Target, the regulatory protein GemA from Neisseriaceae: MFEPQEDMAGQVKKIRALWLELHRLGAVRNPSELALAKFVKRMTGVDYQGWLDVDNASKVIEHLKKWVLRVVGTV

Starting antibody Fv: VH: QVQLVQSGAEVKKPGASVKVSCKASGYTFTDYLMHWVRQAPGQGLEWMGWINPNLDFTNFAQIFQGRVTLTRDTSISTAYMDLNRLKSDDTAVYYCARALGGLDNTEGGGLGVWGAGTTVTVSS VL: DIQMTQSPSSLSASVGDRVTITCQASQDIDSDLNWYQQQPGKAPKLLIYDATSLQTGVPSRFSGSGSGTDFTFTISSLQPEDIGTYYCQQDYDKPTFGGGTKLEIK

Predicted structure:
């Protein structure tokens, strides 16, 4: 059974949503697409979040989810 | 205190391989990129690559692509650099260096913590 | 790859002198430029990160400036312990180092 995960376009939207949530929580100062691309490049070596393959995008999503949880757990 | 402890000096023949280890302590190993930088005798610093020890992503300088492999063992907080098909001009000191900023950090930073270096001598 | 052109390649100065080292990037790298000191026989030591930020424990006589393509590193009053080789390094993309500046005391 296919997991209820999004395709690549949906995964990029999830990454952006998590980035914006981190901004709302005060963990990320710059919410821009360029700042997200710099972060993804530092994490993965891929120059733009839209160029992550499905497996690598899933890893980035999981990282961002854990980051949100760490920030929420400190408030 | 943050420390990076590297394996000892190596002497190799051309065509062999070398594996240098870098054991991290004093911080959460998986929270920071680990870089590898080398320096040939009397020469400048040359970046080889980095590993994201949490997600196992790697990135390499083009000149090392296909010859260098970066790995880690998170259970012992240790990063490894394998360089194969050694040539005499691979004779250098090899450093591991930790990024200053962690993976949960959007701000930059250089290589804030360095190992003492591992001398690799390649001679016939 | 982004090339870093560092000048001068060597430099001799007296204690108390102001020392200036420059780096030029082959493309705009924002402020993603770091400065290191390497004393003979030692590992490099980070002095300045993000072009201008002083690393913890680094004396205030060291400073950095610039953005874009042109960067400057300054020692306001040279001390005997400042001997060594200085490197710039960009981390805008795959890191690359400048060729280094060997600093000697007259």
């Amino acid at each position: 059974m296919f997991e209820p995960q999004e395709d690549m376009a949906g995964q990029v939207k999830k990454i952006r949503a998590l980035w914006l949530e981190l901004h709302r929580l005060g963990a990320v100062r710059n919410p821009s697409e360029l700042a997200l691309a710099k972060f993804v490049k530092r994490m993965t070596g891929v120059d733009y979040q839209g160029w992550l393959d499905v497996d690598n995008a899933s890893k980035v999503i999981e990282h961002l989810k854990k980051w949100v949880l760490r920030v929420v757990g400190t408030v | 205190q943050v420390q990076l402890v590297q394996s000892g000096a190596e002497v190799k023949k051309p065509g062999a391989s070398v594996k240098v280890s870098c054991k991290a302590s004093g911080y959460t190993f998986t929270d920071y990129l680990m870089h590898w930088v080398r320096q040939a005798p009397g020469q400048g610093l040359e970046w080889m690559g980095w590993i994201n020890p949490n997600l196992d992503f790697t990135n390499f300088a083009q000149i090392f692509q296909g010859r260098v492999t970066l790995t880690r063992d998170t259970s012992i907080s240790t990063a490894y650099m394998d360089l194969n098909r050694l040539k005499s001009d691979d004779t250098a000191v090899y450093y591991c260096a930790r990024a200053l900023g962690g993976l949960d950090n959007t701000e930059g930073g250089g290589l804030g913590v360095w190992g003492a270096g591992t001398t690799v001598t390649v001679s016939s | 790859d982004i090339q870093m052109t560092q000048s001068p390649s060597s430099l001799s100065a007296s204690v108390g002198d102001r020392v200036t080292i420059t780096c030029q990037a082959s493309q705009d790298i924002d402020s993603d430029l770091n400065w290191y000191q390497q004393q003979p026989g030692k590992a490099p030591k980070l002095l300045i990160y993000d072009a201008t930020s002083l690393q913890t424990g680094v004396p205030s006589r060291f400073s950095g400036s610039g953005s874009g393509t042109d960067f400057t590193f300054t020692i306001s009053s040279l001390q005997p312990e400042d001997i060594g080789t200085y490197y710039c390094q960009q981390d805008y993309d795959k890191p690359t180092f400048g060729g280094g500046t060997k600093l000697e005391i007259k």

The site was largely helical and rich in positive charge, with target K38, K41, R42, K59 and R70 alongside M43, T44, H63 and W67. Antibody residues are marked heavy or light, unmarked residues are the target's, and numbering is sequential along each chain. All structures and outcomes came from computed models assessed at the interface, not from measurements.

Trial 1 changed heavy F to R at position 57 and heavy G to D at position 101, and predicted binding was greatly reduced. Heavy F57 had rested against T44, N56 and K59, while heavy G101 grazed R42. The variant could not be placed reliably, but arginine may have been repelled by K59.

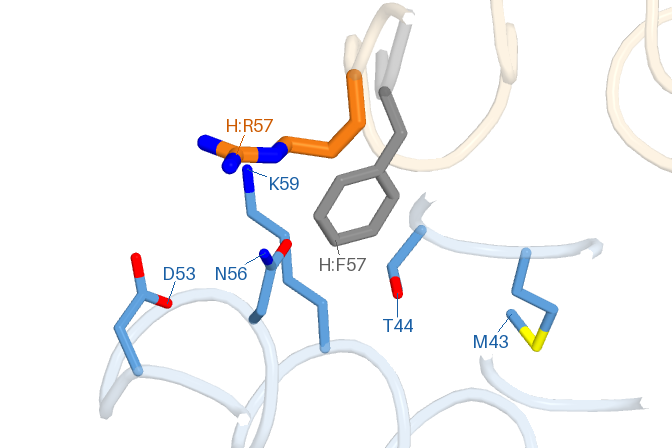
Heavy F to R at position 57, old side chain gray and new orange, with target M43, T44, N56 and K59 in blue. In every panel, a dashed line is a polar contact in that particular model; the text counts only contacts that most of the models share.

Trial 2, light D to E at position 93, gave a poorer predicted binder. Aspartate had formed a salt bridge with K41, whereas glutamate hardly met it. Since the charge was conserved, the extra length probably spoiled the geometry.

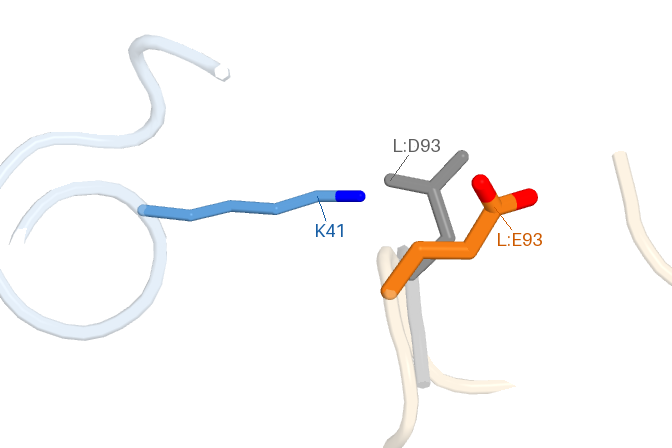
Light D to E at position 93, beside target K41.

Trial 3 changed light D to S at position 91, leaving predicted binding essentially unchanged. Neither residue made a lasting contact with the target, and the starting design remained the baseline.

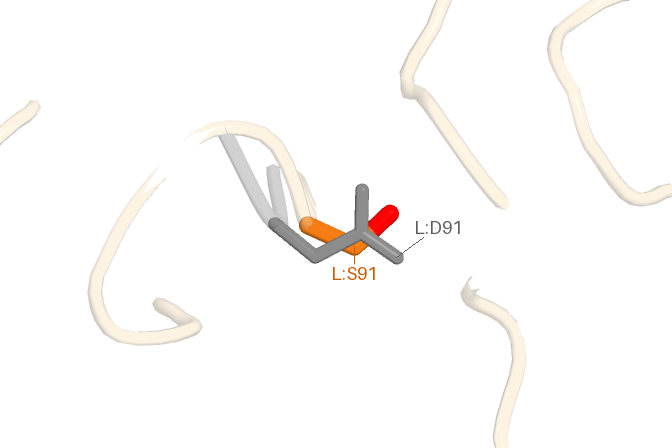
Light D to S at position 91, with no target residue near enough to show.

Trial 4 combined heavy L to Q at position 103 with heavy D to V at position 104. Predicted binding was sharply reduced. The leucine had packed against M43, and the aspartate had engaged H63, W67 and R70. No dependable arrangement emerged, though valine could not have kept the salt bridge to R70.

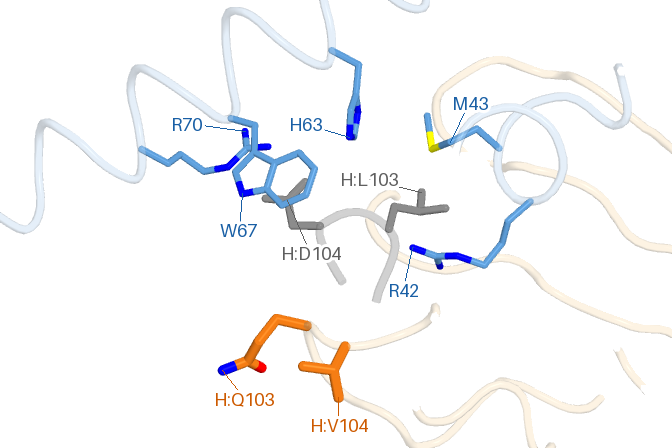
Heavy L to Q at position 103 and D to V at position 104, overlaid on the earlier pose near target M43, H63, W67 and R70.

Trial 5, heavy F to L at position 57 with heavy D to N at position 104, produced a poorer predicted binder. Its placement was uncertain. Both substitutions were conservative, yet they removed the ring beside K59 and the charge facing R70, and either loss could have mattered.

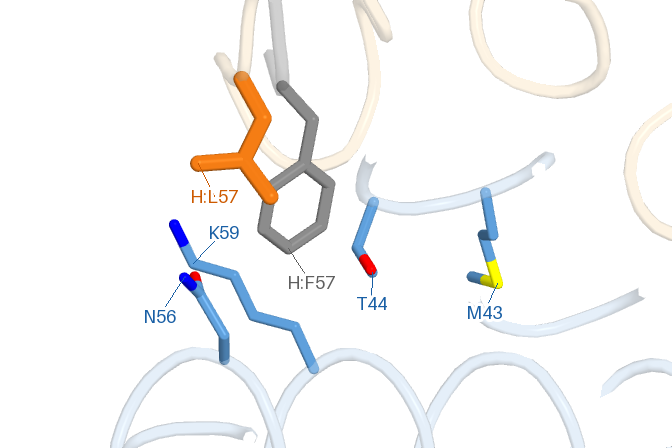
Heavy F to L at position 57, near target T44, N56 and K59.

Trial 6 changed heavy G to K at position 101 and light D to G at position 93. Predicted binding was about the same, and neither was kept. The lysine found no steady partner, the K41 salt bridge disappeared, and the heavy L103 backbone switched its hydrogen bond from R42 to H63. The contacts did not clearly explain why losing the bridge was tolerated.

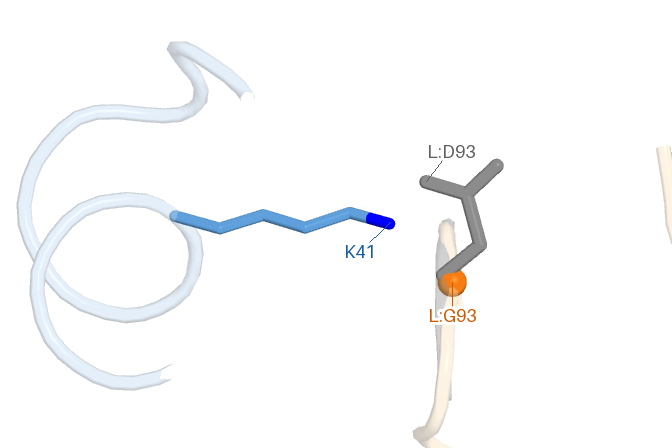
Light D to G at position 93, beside target K41.

Trial 7 changed heavy N to Q at position 105 and heavy G to Y at position 109, and predicted binding was improved. The glutamine only brushed F39 and W67, and backbone hydrogen bonds from heavy positions 102, 103 and 105 to R42 were lost. However, the tyrosine now lay against R42, which also gained a salt bridge and hydrogen bond from light D91. An aromatic face and a carboxylate both suit arginine, a plausible source of the gain. Both substitutions entered the baseline.

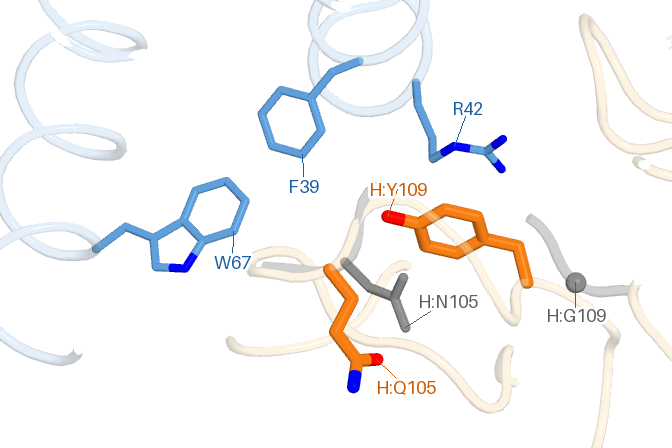
Heavy N to Q at position 105 and G to Y at position 109, with target F39, R42 and W67.

Trial 8 paired heavy L to S at position 55 with heavy Q to S at position 105, yielding a much poorer predicted binder. The modelled complex was unreliable, but serine was perhaps too small to replace leucine against K59.

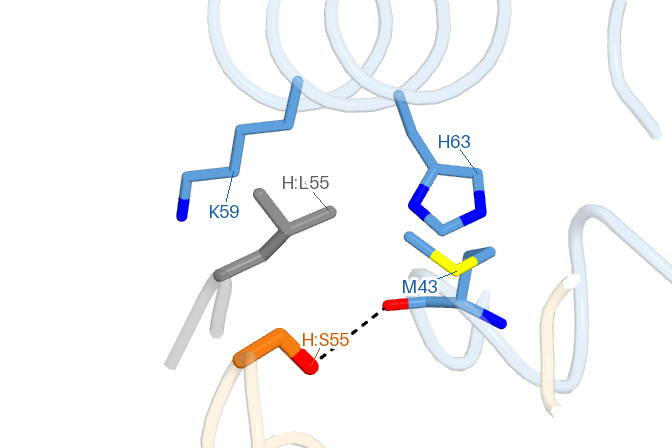
Heavy L to S at position 55, near target M43, K59 and H63.

Trial 9, heavy L to Q at position 33 with light L to R at position 54, left predicted binding much as it was. The glutamine hydrogen-bonded to the backbone of R42, a residue the leucine had only skimmed, while light position 54 stayed out of contact. An added hydrogen bond did not guarantee a gain, and the baseline stood.

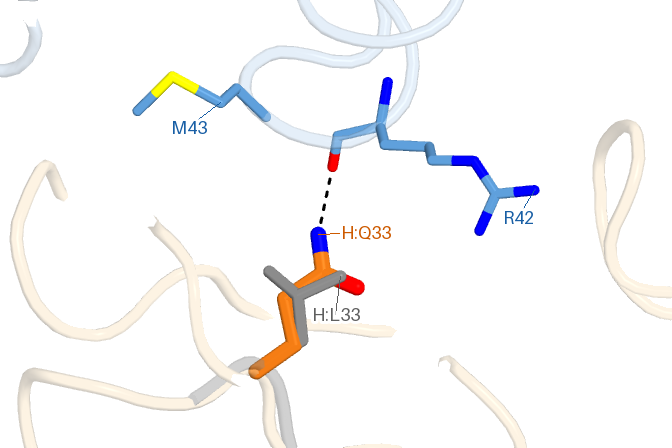
Heavy L to Q at position 33, beside target R42 and M43.

Trial 10 changed heavy F to Q at position 57 and light Y to W at position 92. Predicted binding was reduced. Glutamine kept T44 and hydrogen-bonded to N56, but gave up the packing against K59. Tryptophan met K38 as tyrosine had, although light D30 lost its salt bridge to that lysine. Either substitution could have been responsible.

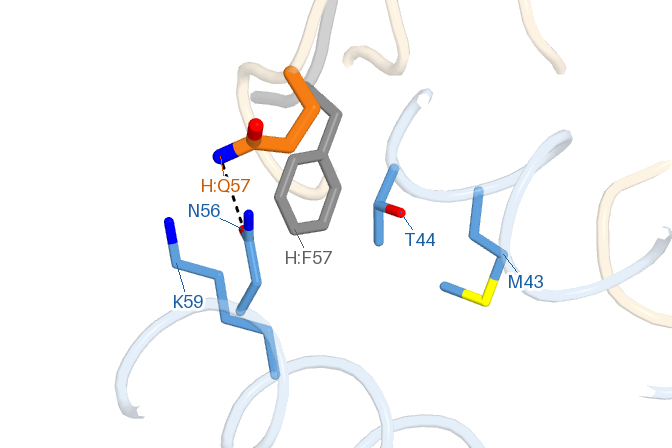
Heavy F to Q at position 57, near target T44, N56 and K59.

Trial 11, heavy N to E at position 54 with heavy E to D at position 107, gave a better predicted binder. Where asparagine had scarcely reached H63, glutamate hydrogen-bonded to it and formed a salt bridge with K66. Heavy position 107 had no steady contact either way, making heavy E54 the likelier contributor, though it was not tested alone. Both were carried forward.

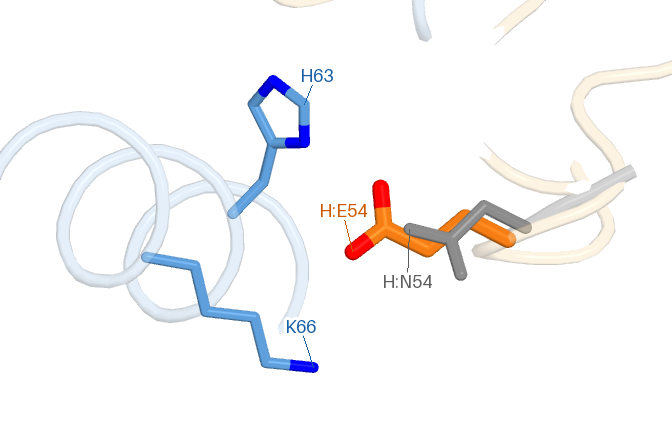
Heavy N to E at position 54, with target H63 and K66.

Trial 12 changed heavy L to D at position 55 and light D to E at position 91, and predicted binding was greatly reduced. With no trustworthy structure, the cause was uncertain. Aspartate removed a nonpolar surface from beside K59, and the longer glutamate may have disturbed the salt bridge to R42.

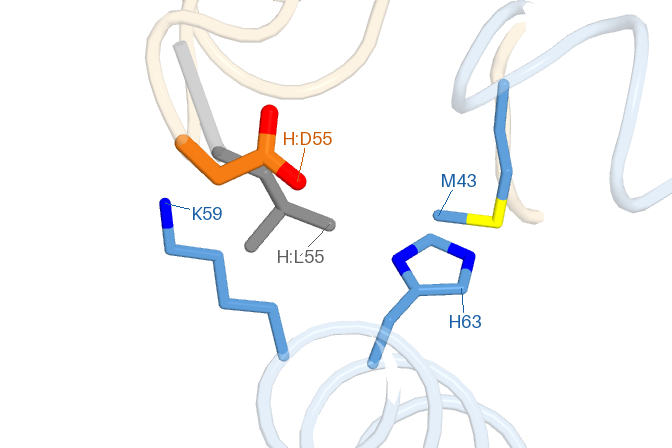
Heavy L to D at position 55, overlaid on the earlier pose near target M43, K59 and H63.

Trial 13 combined heavy L to G at position 103 with heavy Y to F at position 109, making a far poorer predicted binder. Glycine kept the backbone hydrogen bond to H63 but lost the packing against M43. Phenylalanine still lay against R42, while the K66 salt bridge disappeared. Lost packing and a looser loop were plausible causes, as was the missing tyrosine hydroxyl.

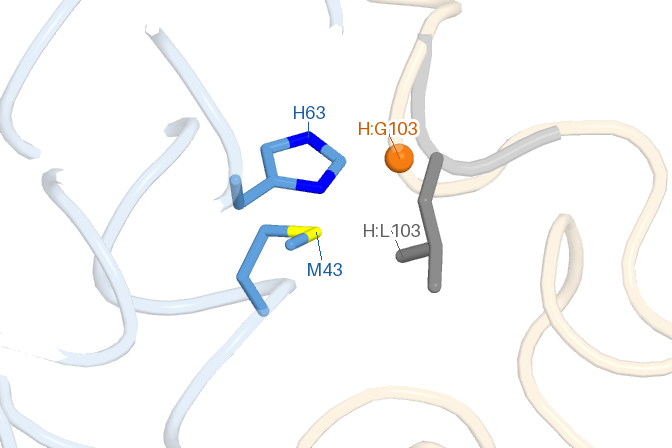
Heavy L to G at position 103, beside target M43 and H63.

Trial 14 changed light Y to E at position 92 and light D to L at position 93. Predicted binding was reduced. Glutamate replaced packing against K38 with a salt bridge, but light D30 lost its own bridge there, and leucine touched K41 without pairing its charge. The new bridge apparently did not repay those losses.

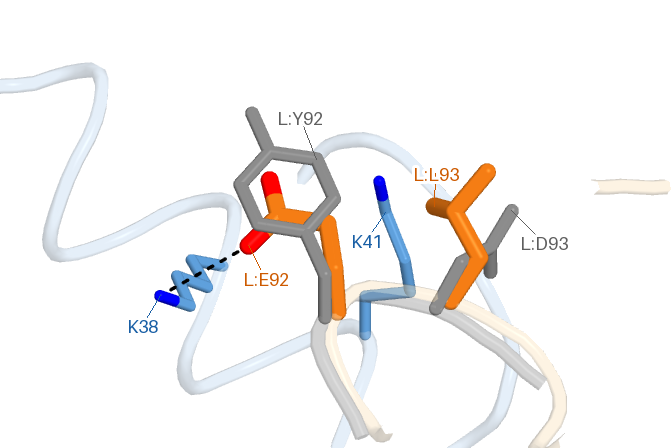
Light Y to E at position 92 and D to L at position 93, with target K38 and K41.

Trial 15, heavy D to E at position 104, improved predicted binding. Glutamate kept the R70 salt bridge while packing against and hydrogen-bonding to both H63 and W67. Its longer reach probably outweighed losses elsewhere, including the bridge from heavy E54 to K66. This variant became the baseline.

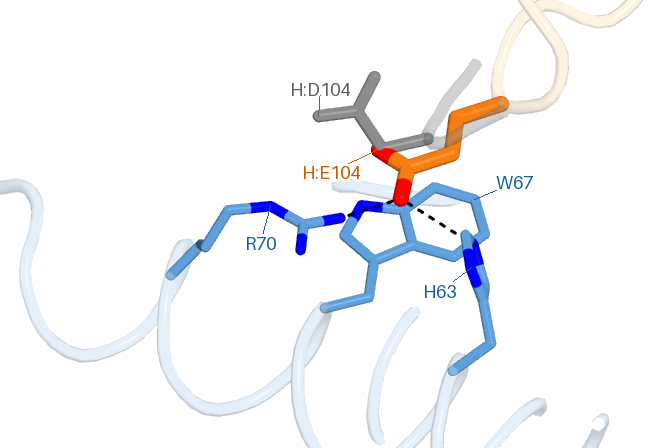
Heavy D to E at position 104, with target H63, W67 and R70.

Trial 16 changed light D to S at position 93 and gave a poorer predicted binder. Serine removed a like charge near D47 but also the salt bridge to K41, which seemingly mattered more in this baseline.

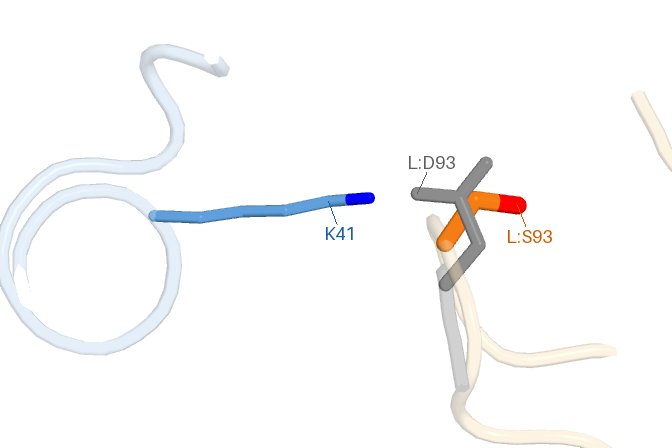
Light D to S at position 93, beside target K41.

The best design came from trial 15, carried heavy E54, E104, Q105, D107 and Y109, and was a far better predicted binder than the start: VH: QVQLVQSGAEVKKPGASVKVSCKASGYTFTDYLMHWVRQAPGQGLEWMGWINPELDFTNFAQIFQGRVTLTRDTSISTAYMDLNRLKSDDTAVYYCARALGGLEQTDGYGLGVWGAGTTVTVSS VL: DIQMTQSPSSLSASVGDRVTITCQASQDIDSDLNWYQQQPGKAPKLLIYDATSLQTGVPSRFSGSGSGTDFTFTISSLQPEDIGTYYCQQDYDKPTFGGGTKLEIK

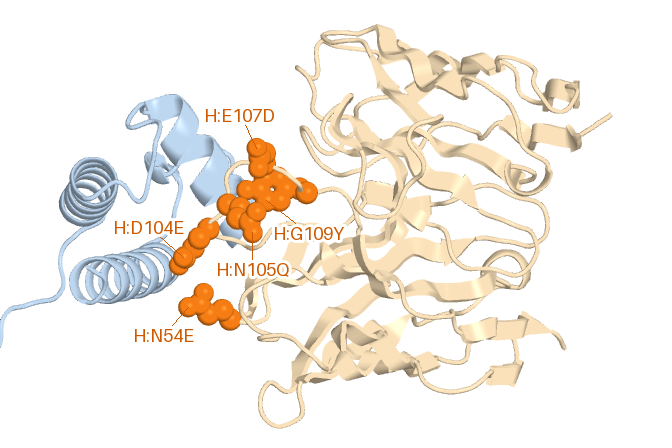
The whole final complex, target pale blue and antibody pale orange, with side chains that differ from the start as orange spheres.

Against this basic site, the predictions favored acidic side chains of suitable length. Single substitutions gave the clearest evidence: glutamate at heavy 104 for H63, W67 and R70, but aspartate at light 93 for K41, although glycine was tolerated there in one pair. Paired substitutions supported glutamate at heavy 54 beside H63, and tyrosine at heavy 109 with glutamine at heavy 105 around R42. Heavy W50 against T44 and G45, heavy N52 at the M43 backbone and light D30 at K38 also carried the interface but were never varied.

The predictions also favored keeping the bulky nonpolar heavy L55, F57 and L103 over the surface around M43 and K59. Every variant that shrank them or made them polar fared worse, though always alongside another substitution. Such changes were the main ones to avoid, together with removing the negative charge at heavy 104.